# Design review: an antibody Fv against a bacterial cyclic nucleotide-binding domain-containing protein

The target is a bacterial cyclic nucleotide-binding domain-containing protein, its residues written without a prefix: MRNQDLFNQLEENRSFAAGQTIFQEGEPGDNLYIVMEGEVDILMGGGHILETVGAGGILGELALVDDKPRSATATARTDCVLAPVSRTHFLALVRLTPSFAIQVMRVMAERLRRTTNQLRD

The starting Fv, numbered sequentially along its heavy (H:) and light (L:) chains: VH: EVQLVQSGAEVKEPGSSVKVSCKASGGTVSDLAFSWVRQAPGQGLEWMGVIANEFGYRNYAQKFQGRVTITADESTTTVYMELSSLRSDDTALYYCARYNRAEDDDFYSSIILDPWGQGTLVTVSS VL: AIRMTQSPSSLSASVGDRVTITCRASQSIYDGLNWYQQKPGKAPKVLIYGYDKLYSGVPSRFSGSGSGTDFTLTISRLQPEDFATYYCQQDLIIPLSFGGGTKVEIK

Predicted structure:
């Protein structure tokens, strides 16, 4: 095999202006984002804000983990800077800095608990 | 017990390239990842990049992207760092270091850099 | 990359002193913080991993504490062999990053 590398070139941060769409529900996605600066709103189909994610927070993880379309729309609430983590880079992080994978799982667990509590109400 | 032994000091002209070697003994280059870290005189540690040859992974700090290449040769158990288009502010001590788990029995444990090579001084004349 | 800000950049202390060094990450790194010691002419050696766990062979006078973005290395009774430069380093994400270092000098 010529190139079986999980080779991960430098992934540059991306800037988004307040109000700008980062990704839309239903579109394909193969990366997650880490919020470096600013805030991002996660929206459900009716435009309701499910969550606001600030610096250090993670979004877009479901499409990366389960290889399904984006489950929600992400919109910049403020001017923000996001660091993309591709599937290839994520797999490298699982091996090289595994505490990152643990933190992604903690984020997923927190979101599941929040959803469960909302169903009780 | 893994030891990392690096090639000797080099004096280079601006615009040239340098290739520093790091030979691993007591282990292989395919088992774990290795990083190169440099330290300019009187300055702090600066991470340059990583190679994890087992799964073909390489990643470089943005500052060095396009100028640095990290490679490995499993037959000689050696990792290399090549830095091109040298300039005077590339004068530094260049270390290789191995990624290691802080606790052998805990695959969730922190990753540390241990061991380190002895360092290779690269001097770029002005 | 996650920026690591270390303070102070240097300090002077006497043998027996309690010394504290701080490290701040530009964003949460959870428990992914290591501390290294570097003596002149030598490669760094790991002291603390997972922000508060002592690496094998490291004296108990070294301790780490912190949370998320703010971390502290403490030396409870400074010894002659502890005069060195100390670096924090995040291990959460590639690229890895180091703090700028804290030089601990004899007063």
């Amino acid at each position: 095999m010529r190139n079986q590398d999980l080779f991960n070139q430098l992934e540059e941060n991306r800037s988004f202006a307040a109000g700008q769409t980062i990704f839309q529900e239903g579109e394909p996605g193969d990366n997650l984002y880490i919020v470096m600066e600013g805030e991002v709103d996660i929206l459900m189909g009716g435009g309701h804000i499910l969550e606001t994610v600030g610096a250090g927070g993670i979004l877009g993880e479901l499409a990366l983990v389960d290889d399904k379309p984006r489950s929600a729309t992400a919109t910049a609430r403020t001017d923000c800077v996001l660091a993309p983590v591709s599937r290839t880079h994520f797999l490298a992080l699982v091996r090289l800095t595994p505490s990152f994978a643990i933190q992604v799982m903690r984020v997923m667990a927190e979101r599941l608990r929040r959803t469960t509590n909302q169903l009780r109400d | 017990e893994v030891q990392l032994v690096q090639s000797g000091a080099e004096v280079k002209e601006p615009g040239s390239s340098v290739k520093v070697s790091c030979k691993a003994s007591g282990g292989t280059v395919s088992d774990l990842a290795f990083s190169w870290v440099r330290q300019a005189p009187g300055q702090g540690l600066e991470w340059m990049g990583v190679i994890a040859n087992e799964f073909g992974y390489r990643n470089y700090a943005q500052k060095f992207q396009g100028r640095v290449t990290i490679t490995a040769d499993e037959s000689t158990t050696t990792v290399y760092m090549e830095l091109s288009s040298l300039r005077s502010d590339d004068t530094a001590l260049y270390y290789c270091a191995r990624y290691n788990r802080a606790e052998d029995d805990d695959f969730y444990s922190s990753i540390i850099l241990d061991p380190w090579g002895q360092g290779t001084l690269v001097t770029v004349s002005s | 990359a996650i920026r690591m800000t270390q303070s102070p950049s240097s300090l002077s202390a006497s043998v027996g002193d309690r010394v504290t060094i701080t490290c701040r990450a530009s964003q949460s790194i959870y428990d992914g913080l290591n501390w290294y010691q570097q003596k002149p002419g030598k490669a760094p050696k790991v002291l603390i991993y997972g922000y508060d766990k002592l690496y094998s062979g490291v004296p108990s006078r070294f301790s780490g504490s912190g949370s998320g973005t703010d971390f502290t290395l403490t030396i409870s009774r400074l010894q002659p062999e502890d005069f060195a430069t100390y670096y924090c380093q995040q291990d959460l994400i590639i690229p890895l990053s180091f703090g700028g270092g804290t030089k601990v000098e004899i007063k």

All structures and effects described here are computed predictions, unverified by measurement.

## Trial 1: H:R101D

The way I see it, H:R101D is a non-event for predicted binding. Neither side chain at this CDR-H3 position steadily touches the target, which may be why reversing the charge matters little. Elsewhere, H:Y57 loses contact with F7. The starting design remains the reference, the best design so far.

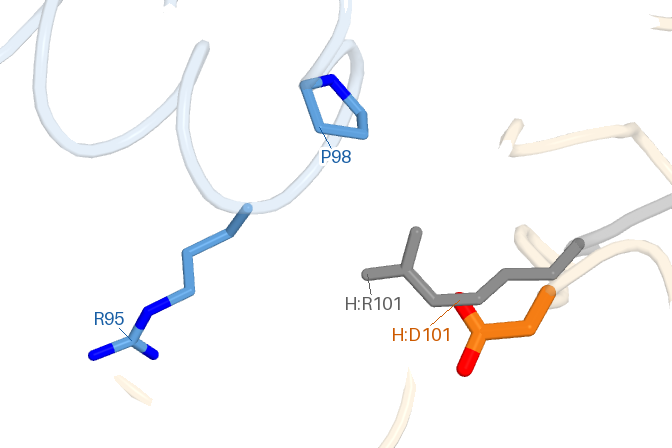
H:R101D with target R95 and P98; in close-ups, the old side chain is gray, the new one orange and target residues blue. Dashes in these pictures mark polar contacts in a single prediction; only those that persist from model to model count as bonds in the text.

## Trial 2: H:A52R/H:Y57I/H:N59E

In silico, this variant's affinity declines sharply relative to the reference, and it is dropped. In the reference's CDR-H2, H:Y57 lies against F7, A92 and L96, while H:N59 grazes N8, Q9 and H89. The variant cannot be placed reliably. Removing a ring and adding two charges near a hydrophobic surface may be responsible.

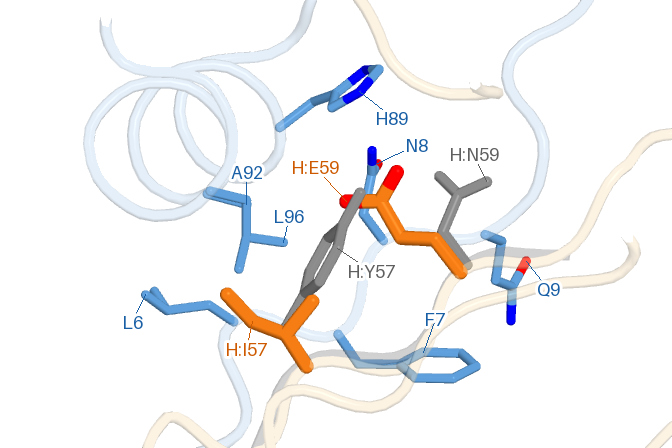
H:Y57I/H:N59E, overlaid on the reference pose, with target F7, Q9, A92 and L96.

## Trial 3: L:Y30L

L:Y30L is expected to lower affinity for the target and is discarded. The CDR-L1 tyrosine rests against Q103. A shorter, wholly nonpolar leucine may suit that polar neighbour less well, though the variant's pose is uncertain.

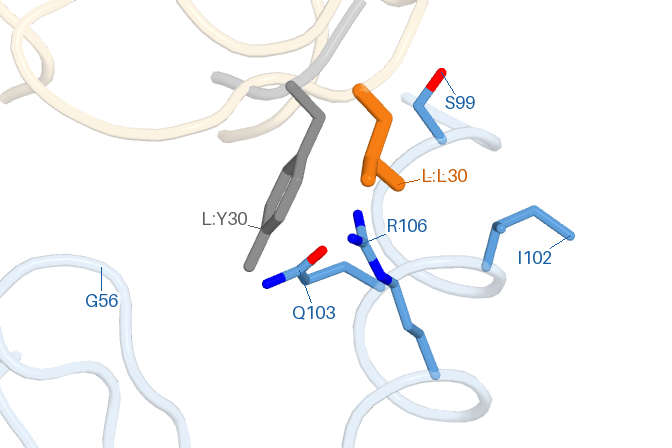
L:Y30L with target S99, I102, Q103 and R106.

## Trial 4: H:Y57V/H:Y99R/H:F107L

I read this combination as a large loss for predicted binding, so the reference stands. Valine removes the H:Y57 ring covering F7, A92 and L96. In CDR-H3, arginine puts a charge where H:Y99 brushes L96, while H:F107 has no steady contact to lose. Without a dependable pose, the cause remains open.

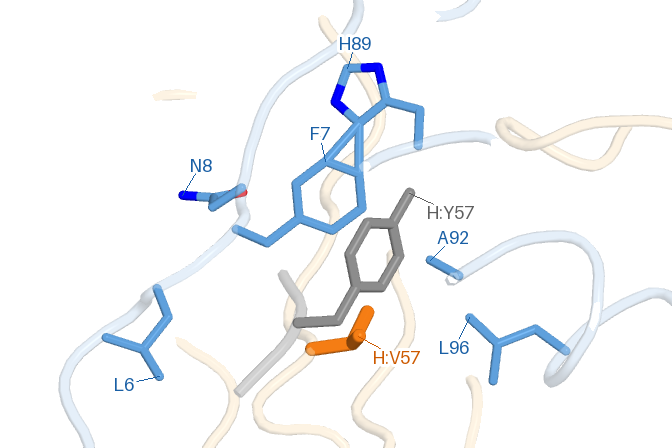
H:Y57V with target F7, H89, A92 and L96.

## Trial 5: H:R101Q

The H:R101Q variant's computed affinity improves, making it the new reference. Glutamine, like arginine, makes no lasting target contact. Elsewhere, H:Y57 gains H89 and L:I93 loses L93. The contacts do not explain why glutamine helps when aspartate does not.

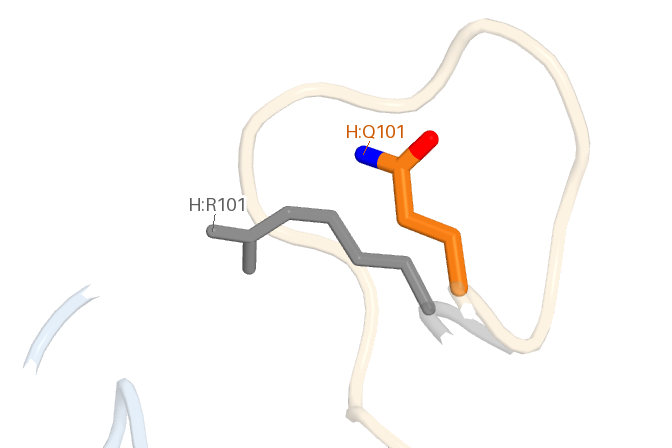
H:R101Q, with the old binder overlaid on the new pose and no target residue near enough to draw.

## Trial 6: H:Y57F/H:N59L

H:Y57F/H:N59L is expected to raise affinity greatly, and both replacements join the reference. H:F57 keeps the tyrosine's contacts with H89, A92 and L96 and adds L10 and L93. H:L59 keeps Q9 and adds L6. As the pose shifts, the H:Y60 backbone hydrogen-bonds to Q9, H:Q65 meets Q9 and H:Y108 meets I102.

Shedding a hydroxyl and an amide plausibly suits these leucine-rich helices, though neither replacement is tested alone.

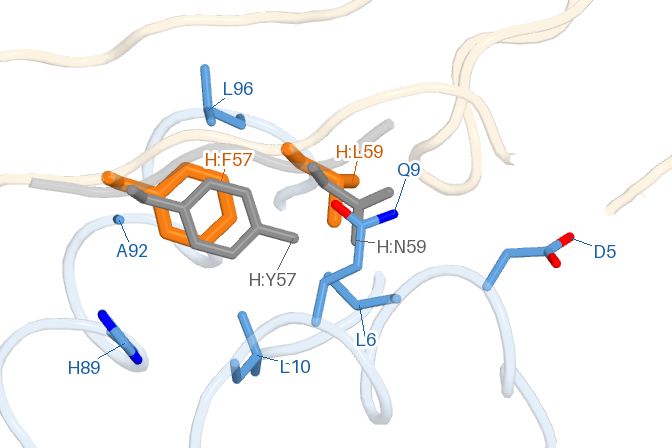
H:Y57F/H:N59L with target L6, Q9, L10, H89, A92 and L96.

## Trial 7: H:F55Y/H:I112A/L:I94L

As I see it, this set is a large loss for predicted binding, and it is not kept. In CDR-H2, H:Y55 adds T88 to contacts with L91, A92 and R95. H:A112, like H:I112, has no steady partner. In CDR-L3, L:L94 keeps L6 and L93, trades L96 for T97 and loses a backbone hydrogen bond to N3.

The pose shifts, and the H:E54 salt bridge to R95 and the L:L92 backbone bond to S99 disappear. Those losses may outweigh the added packing.

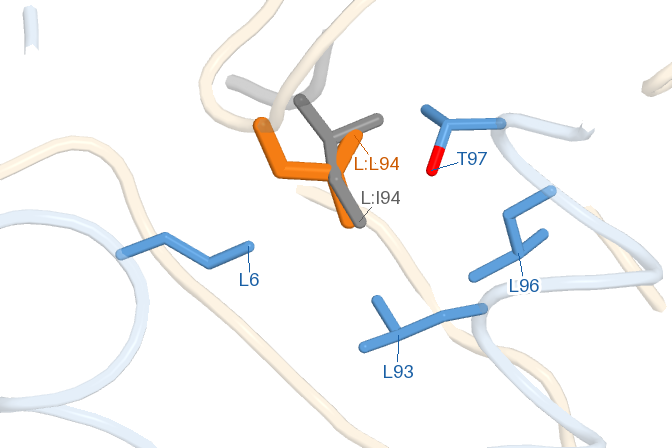
L:I94L with target L6, L93, L96 and T97.

## Trial 8: L:Y51A

In silico, the L:Y51A variant's affinity is on par with the reference, which stays. Neither residue at this CDR-L2 position holds a target contact, so the ring appears dispensable for the interface.

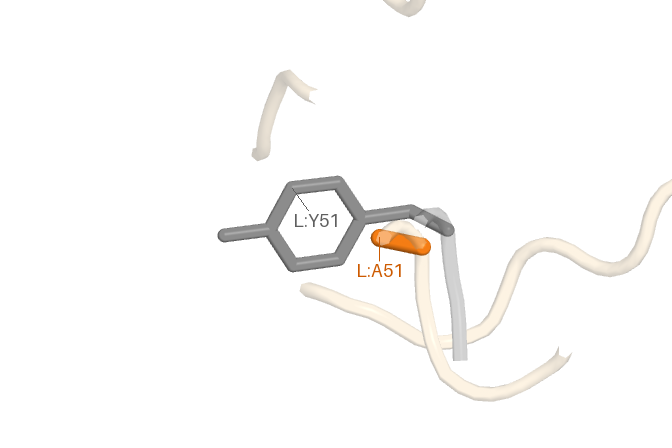
L:Y51A, with no target residue near enough to draw.

## Trial 9: H:Y99H/L:I94L

This pair is expected to lower affinity substantially and is dropped. H:H99 only skims L96, which the tyrosine sits against. L:L94 retains L93 and L96 but loses L6 and the N3 backbone bond. In the shifted pose, H:F55 loses L91, H:F57 loses L10 and H:L59 trades L6 for L10. A new salt bridge from H:R58 to D5 apparently fails to compensate.

L:I94L is shared with trial 7, suggesting that side-chain branching matters here.

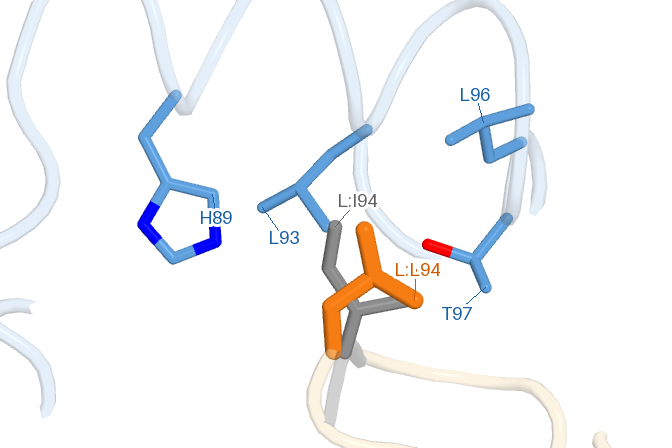
L:I94L, with the old binder overlaid on the new pose, beside target H89, L93, L96 and T97.

## Trial 10: H:L59N/L:Y55H/L:I93S

To my eye, this set is a loss for predicted binding, leaving the reference unchanged. H:N59 only grazes Q9 and L10, whereas leucine nestles against L6 and Q9. L:S93 gains L6, and L:H55, like the tyrosine, makes no steady contact. Backbone bonds from L:A1 to D5 and L:L92 to T97 disappear. The result fits a preference for hydrophobic H:L59 without isolating it.

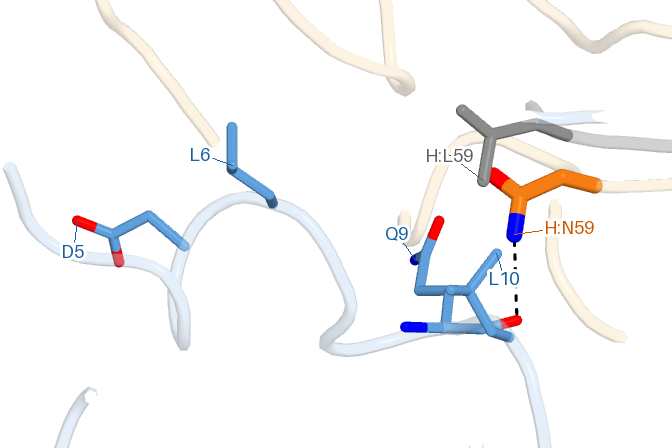
H:L59N with target D5, L6, Q9 and L10.

## Trial 11: H:F57G/L:Y30P/L:I93V

This variant's computed affinity falls far below the reference's, and it is set aside. Glycine deletes the ring spanning L10, H89, A92, L93 and L96, and no reliable pose emerges. L:Y30 and L:I93 make little contact in the reference, so the missing ring is the likeliest cause, although proline could also distort CDR-L1.

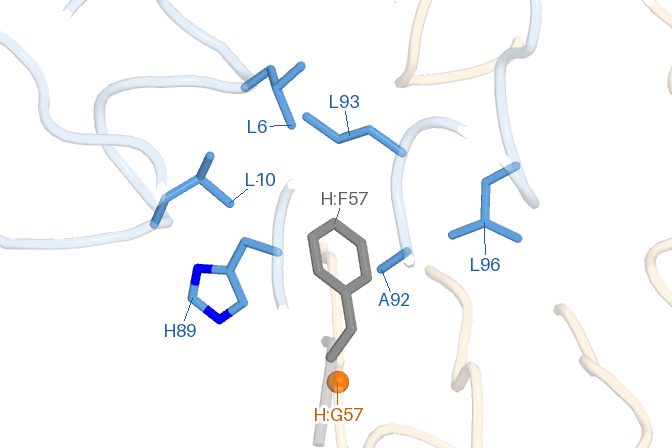
H:F57G, overlaid on the reference pose, with target L10, H89, A92, L93 and L96.

## Trial 12: H:F107L/L:L92F

H:F107L/L:L92F is expected to leave affinity about intact and is not adopted. H:L107 firms up a marginal contact with I102. L:F92 keeps the backbone bonds to T97 and S99 and reaches Q103. Those bonds need no particular side chain, which may explain the tolerance.

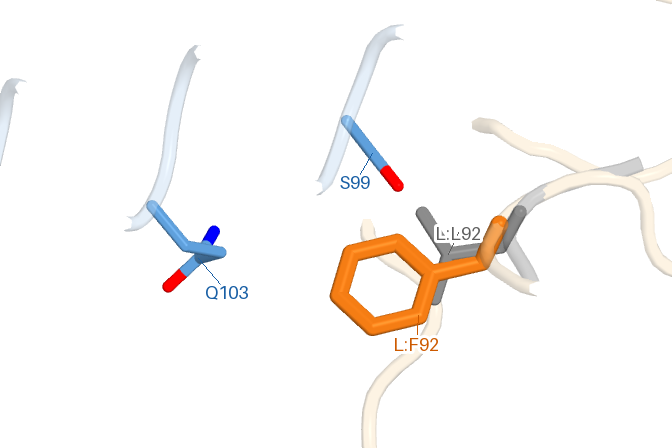
L:L92F with target S99 and Q103.

## Trial 13: H:A52G/L:Y30D

I see this pair as a large loss for predicted binding, and the reference holds. Glycine removes the H:A52 methyl that touches L96 and may loosen CDR-H2. L:D30 brushes R106, where tyrosine has no steady partner. Contacts with R2 and L10 appear, but H:F55 loses R95, and L:A1 and L:P95 lose D5. Uncovering L96 is a plausible cause, though either replacement could contribute.

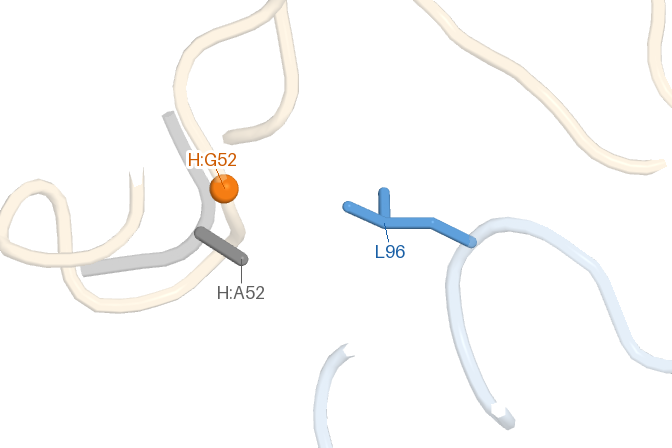
H:A52G with target L96.

## Trial 14: H:F55Y/H:Y99H/L:G32D

In silico, this variant's affinity improves over the reference, and all three replacements are carried forward. H:Y55 adds T88 while keeping L91, A92 and R95. H:H99 stays against L96, hydrogen-bonds to that residue's backbone and forms a backbone bond with R95. L:D32 hydrogen-bonds to S99, which glycine does not engage. The R95 salt bridge passes from H:E54 to H:D31, L:Y30 meets R106, and L:L92 exchanges its backbone bonds for contact with Q103.

New polar pairings beside the hydrophobic patch may explain the gain, but the credit cannot be divided. Both heavy-chain replacements fare badly alongside L:I94L, which deepens suspicion of that leucine.

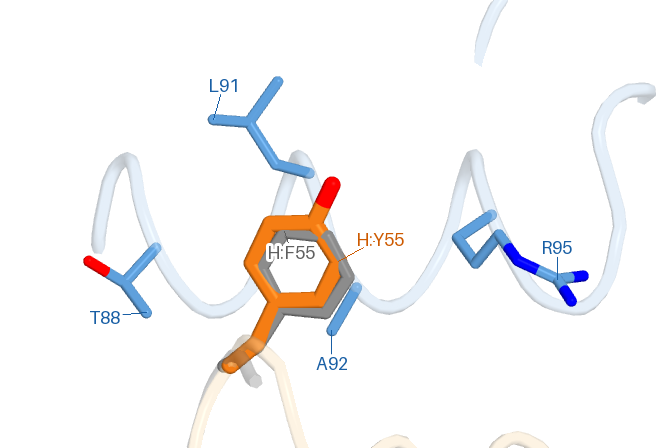
H:F55Y with target T88, L91, A92 and R95.

## Trial 15: H:E103Y/L:L92F

H:E103Y/L:L92F is expected to leave affinity essentially unchanged, so the reference stays. Neither H:E103 nor H:Y103 in CDR-H3 steadily engages the target. L:F92 keeps Q103 and adds S99, while L:I93 loses F100, perhaps an even trade.

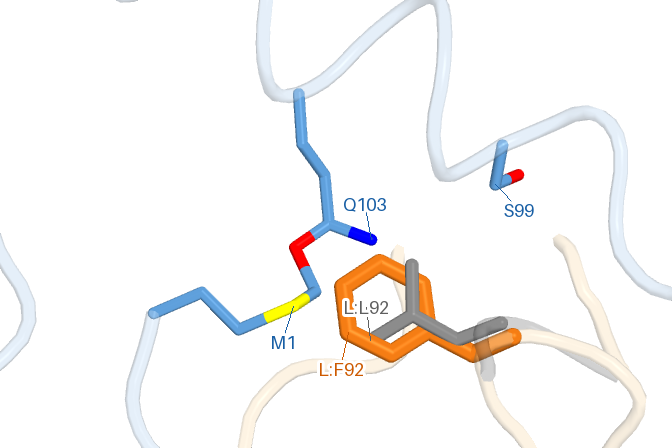
L:L92F with target M1, S99 and Q103.

## Trial 16: H:I51K/H:Y55R/L:I94G

The way I see it, this set is a large loss for predicted binding, and it is discarded. Lysine puts a charge where H:I51 grazes L96, arginine replaces a ring beside positively charged R95, and glycine removes the side chain touching L6 and L93. Each could hurt, and the pose is too uncertain to separate them.

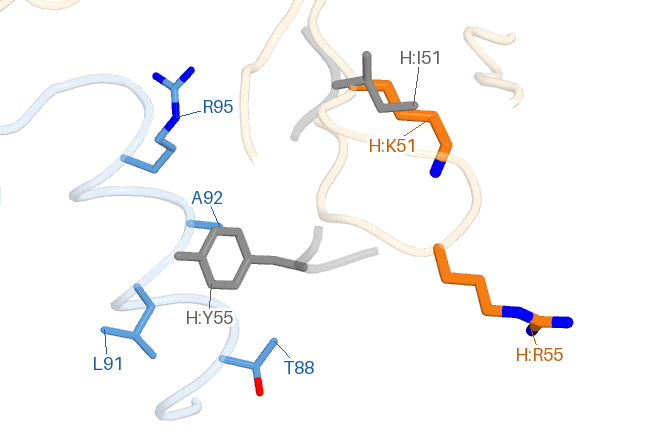
H:I51K/H:Y55R, overlaid on the reference pose, with target T88, L91, A92 and R95.

## Trial 17: L:L92F

The L:L92F variant's modelled affinity is on par with the reference, which is retained. Both side chains touch Q103. H:F107 gains I102, while H:H99 loses its hydrogen bonds and L:I93 loses F100. The larger ring seems to offer no net benefit, and the H:H99 bonds may not be essential.

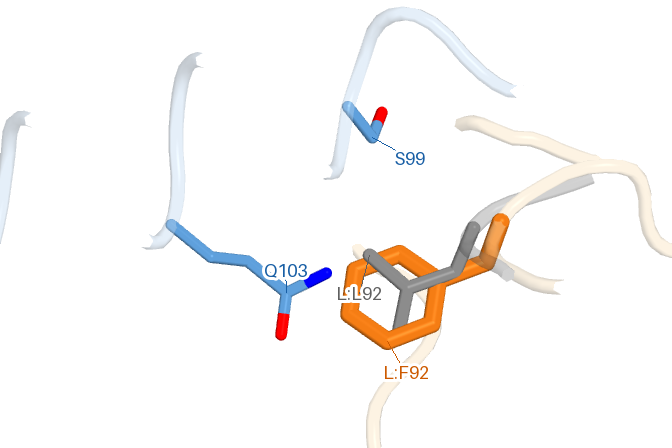
L:L92F with target S99 and Q103.

## The resulting design

The best design comes from trial 14 and carries H:F55Y/H:Y57F/H:N59L/H:Y99H/H:R101Q/L:G32D. Its interface is confidently modelled, and its predicted binding is far better than the starting design's.

Its sequence: VH: EVQLVQSGAEVKEPGSSVKVSCKASGGTVSDLAFSWVRQAPGQGLEWMGVIANEYGFRLYAQKFQGRVTITADESTTTVYMELSSLRSDDTALYYCARHNQAEDDDFYSSIILDPWGQGTLVTVSS VL: AIRMTQSPSSLSASVGDRVTITCRASQSIYDDLNWYQQKPGKAPKVLIYGYDKLYSGVPSRFSGSGSGTDFTLTISRLQPEDFATYYCQQDLIIPLSFGGGTKVEIK

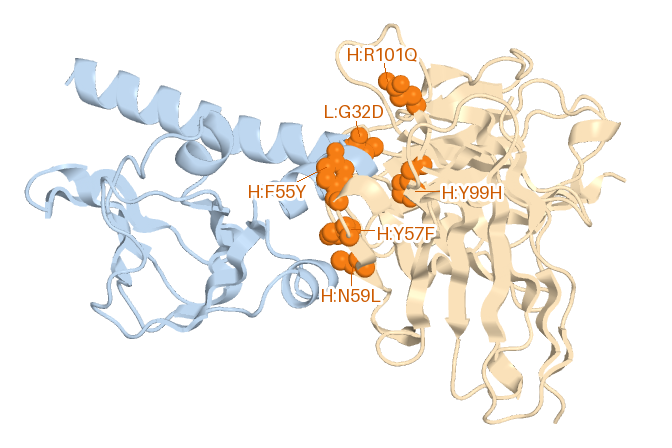
The final complex, with the target pale blue, the binder pale orange and side chains that differ from the start as orange spheres.

## What this target wants from a binder

The predictions favor hydrophobic cover over the helical patch of L6, L10, A92, L93 and L96. That means phenylalanine at H:57, leucine at H:59, alanine at H:52 and isoleucine at L:94. An aromatic ring at H:55 extends the cover to L91 and R95, while H:I111 and H:Y108 meet P98 and I102.

Around that patch, they favor polar partners: histidine at H:99 by the L96 backbone, aspartate at H:31 for R95 and aspartate at L:32 for S99. Tyrosine is preferred to leucine at L:30, and glutamine helps at H:101 for unexplained reasons. Extra bulk at L:92 brings no predicted gain.

They disfavor stripping contact side chains to glycine, removing the H:57 ring, putting leucine at L:94 and adding charges to CDR-H2 near the hydrophobic patch. These cautions rest on combined replacements, so each remains an inference.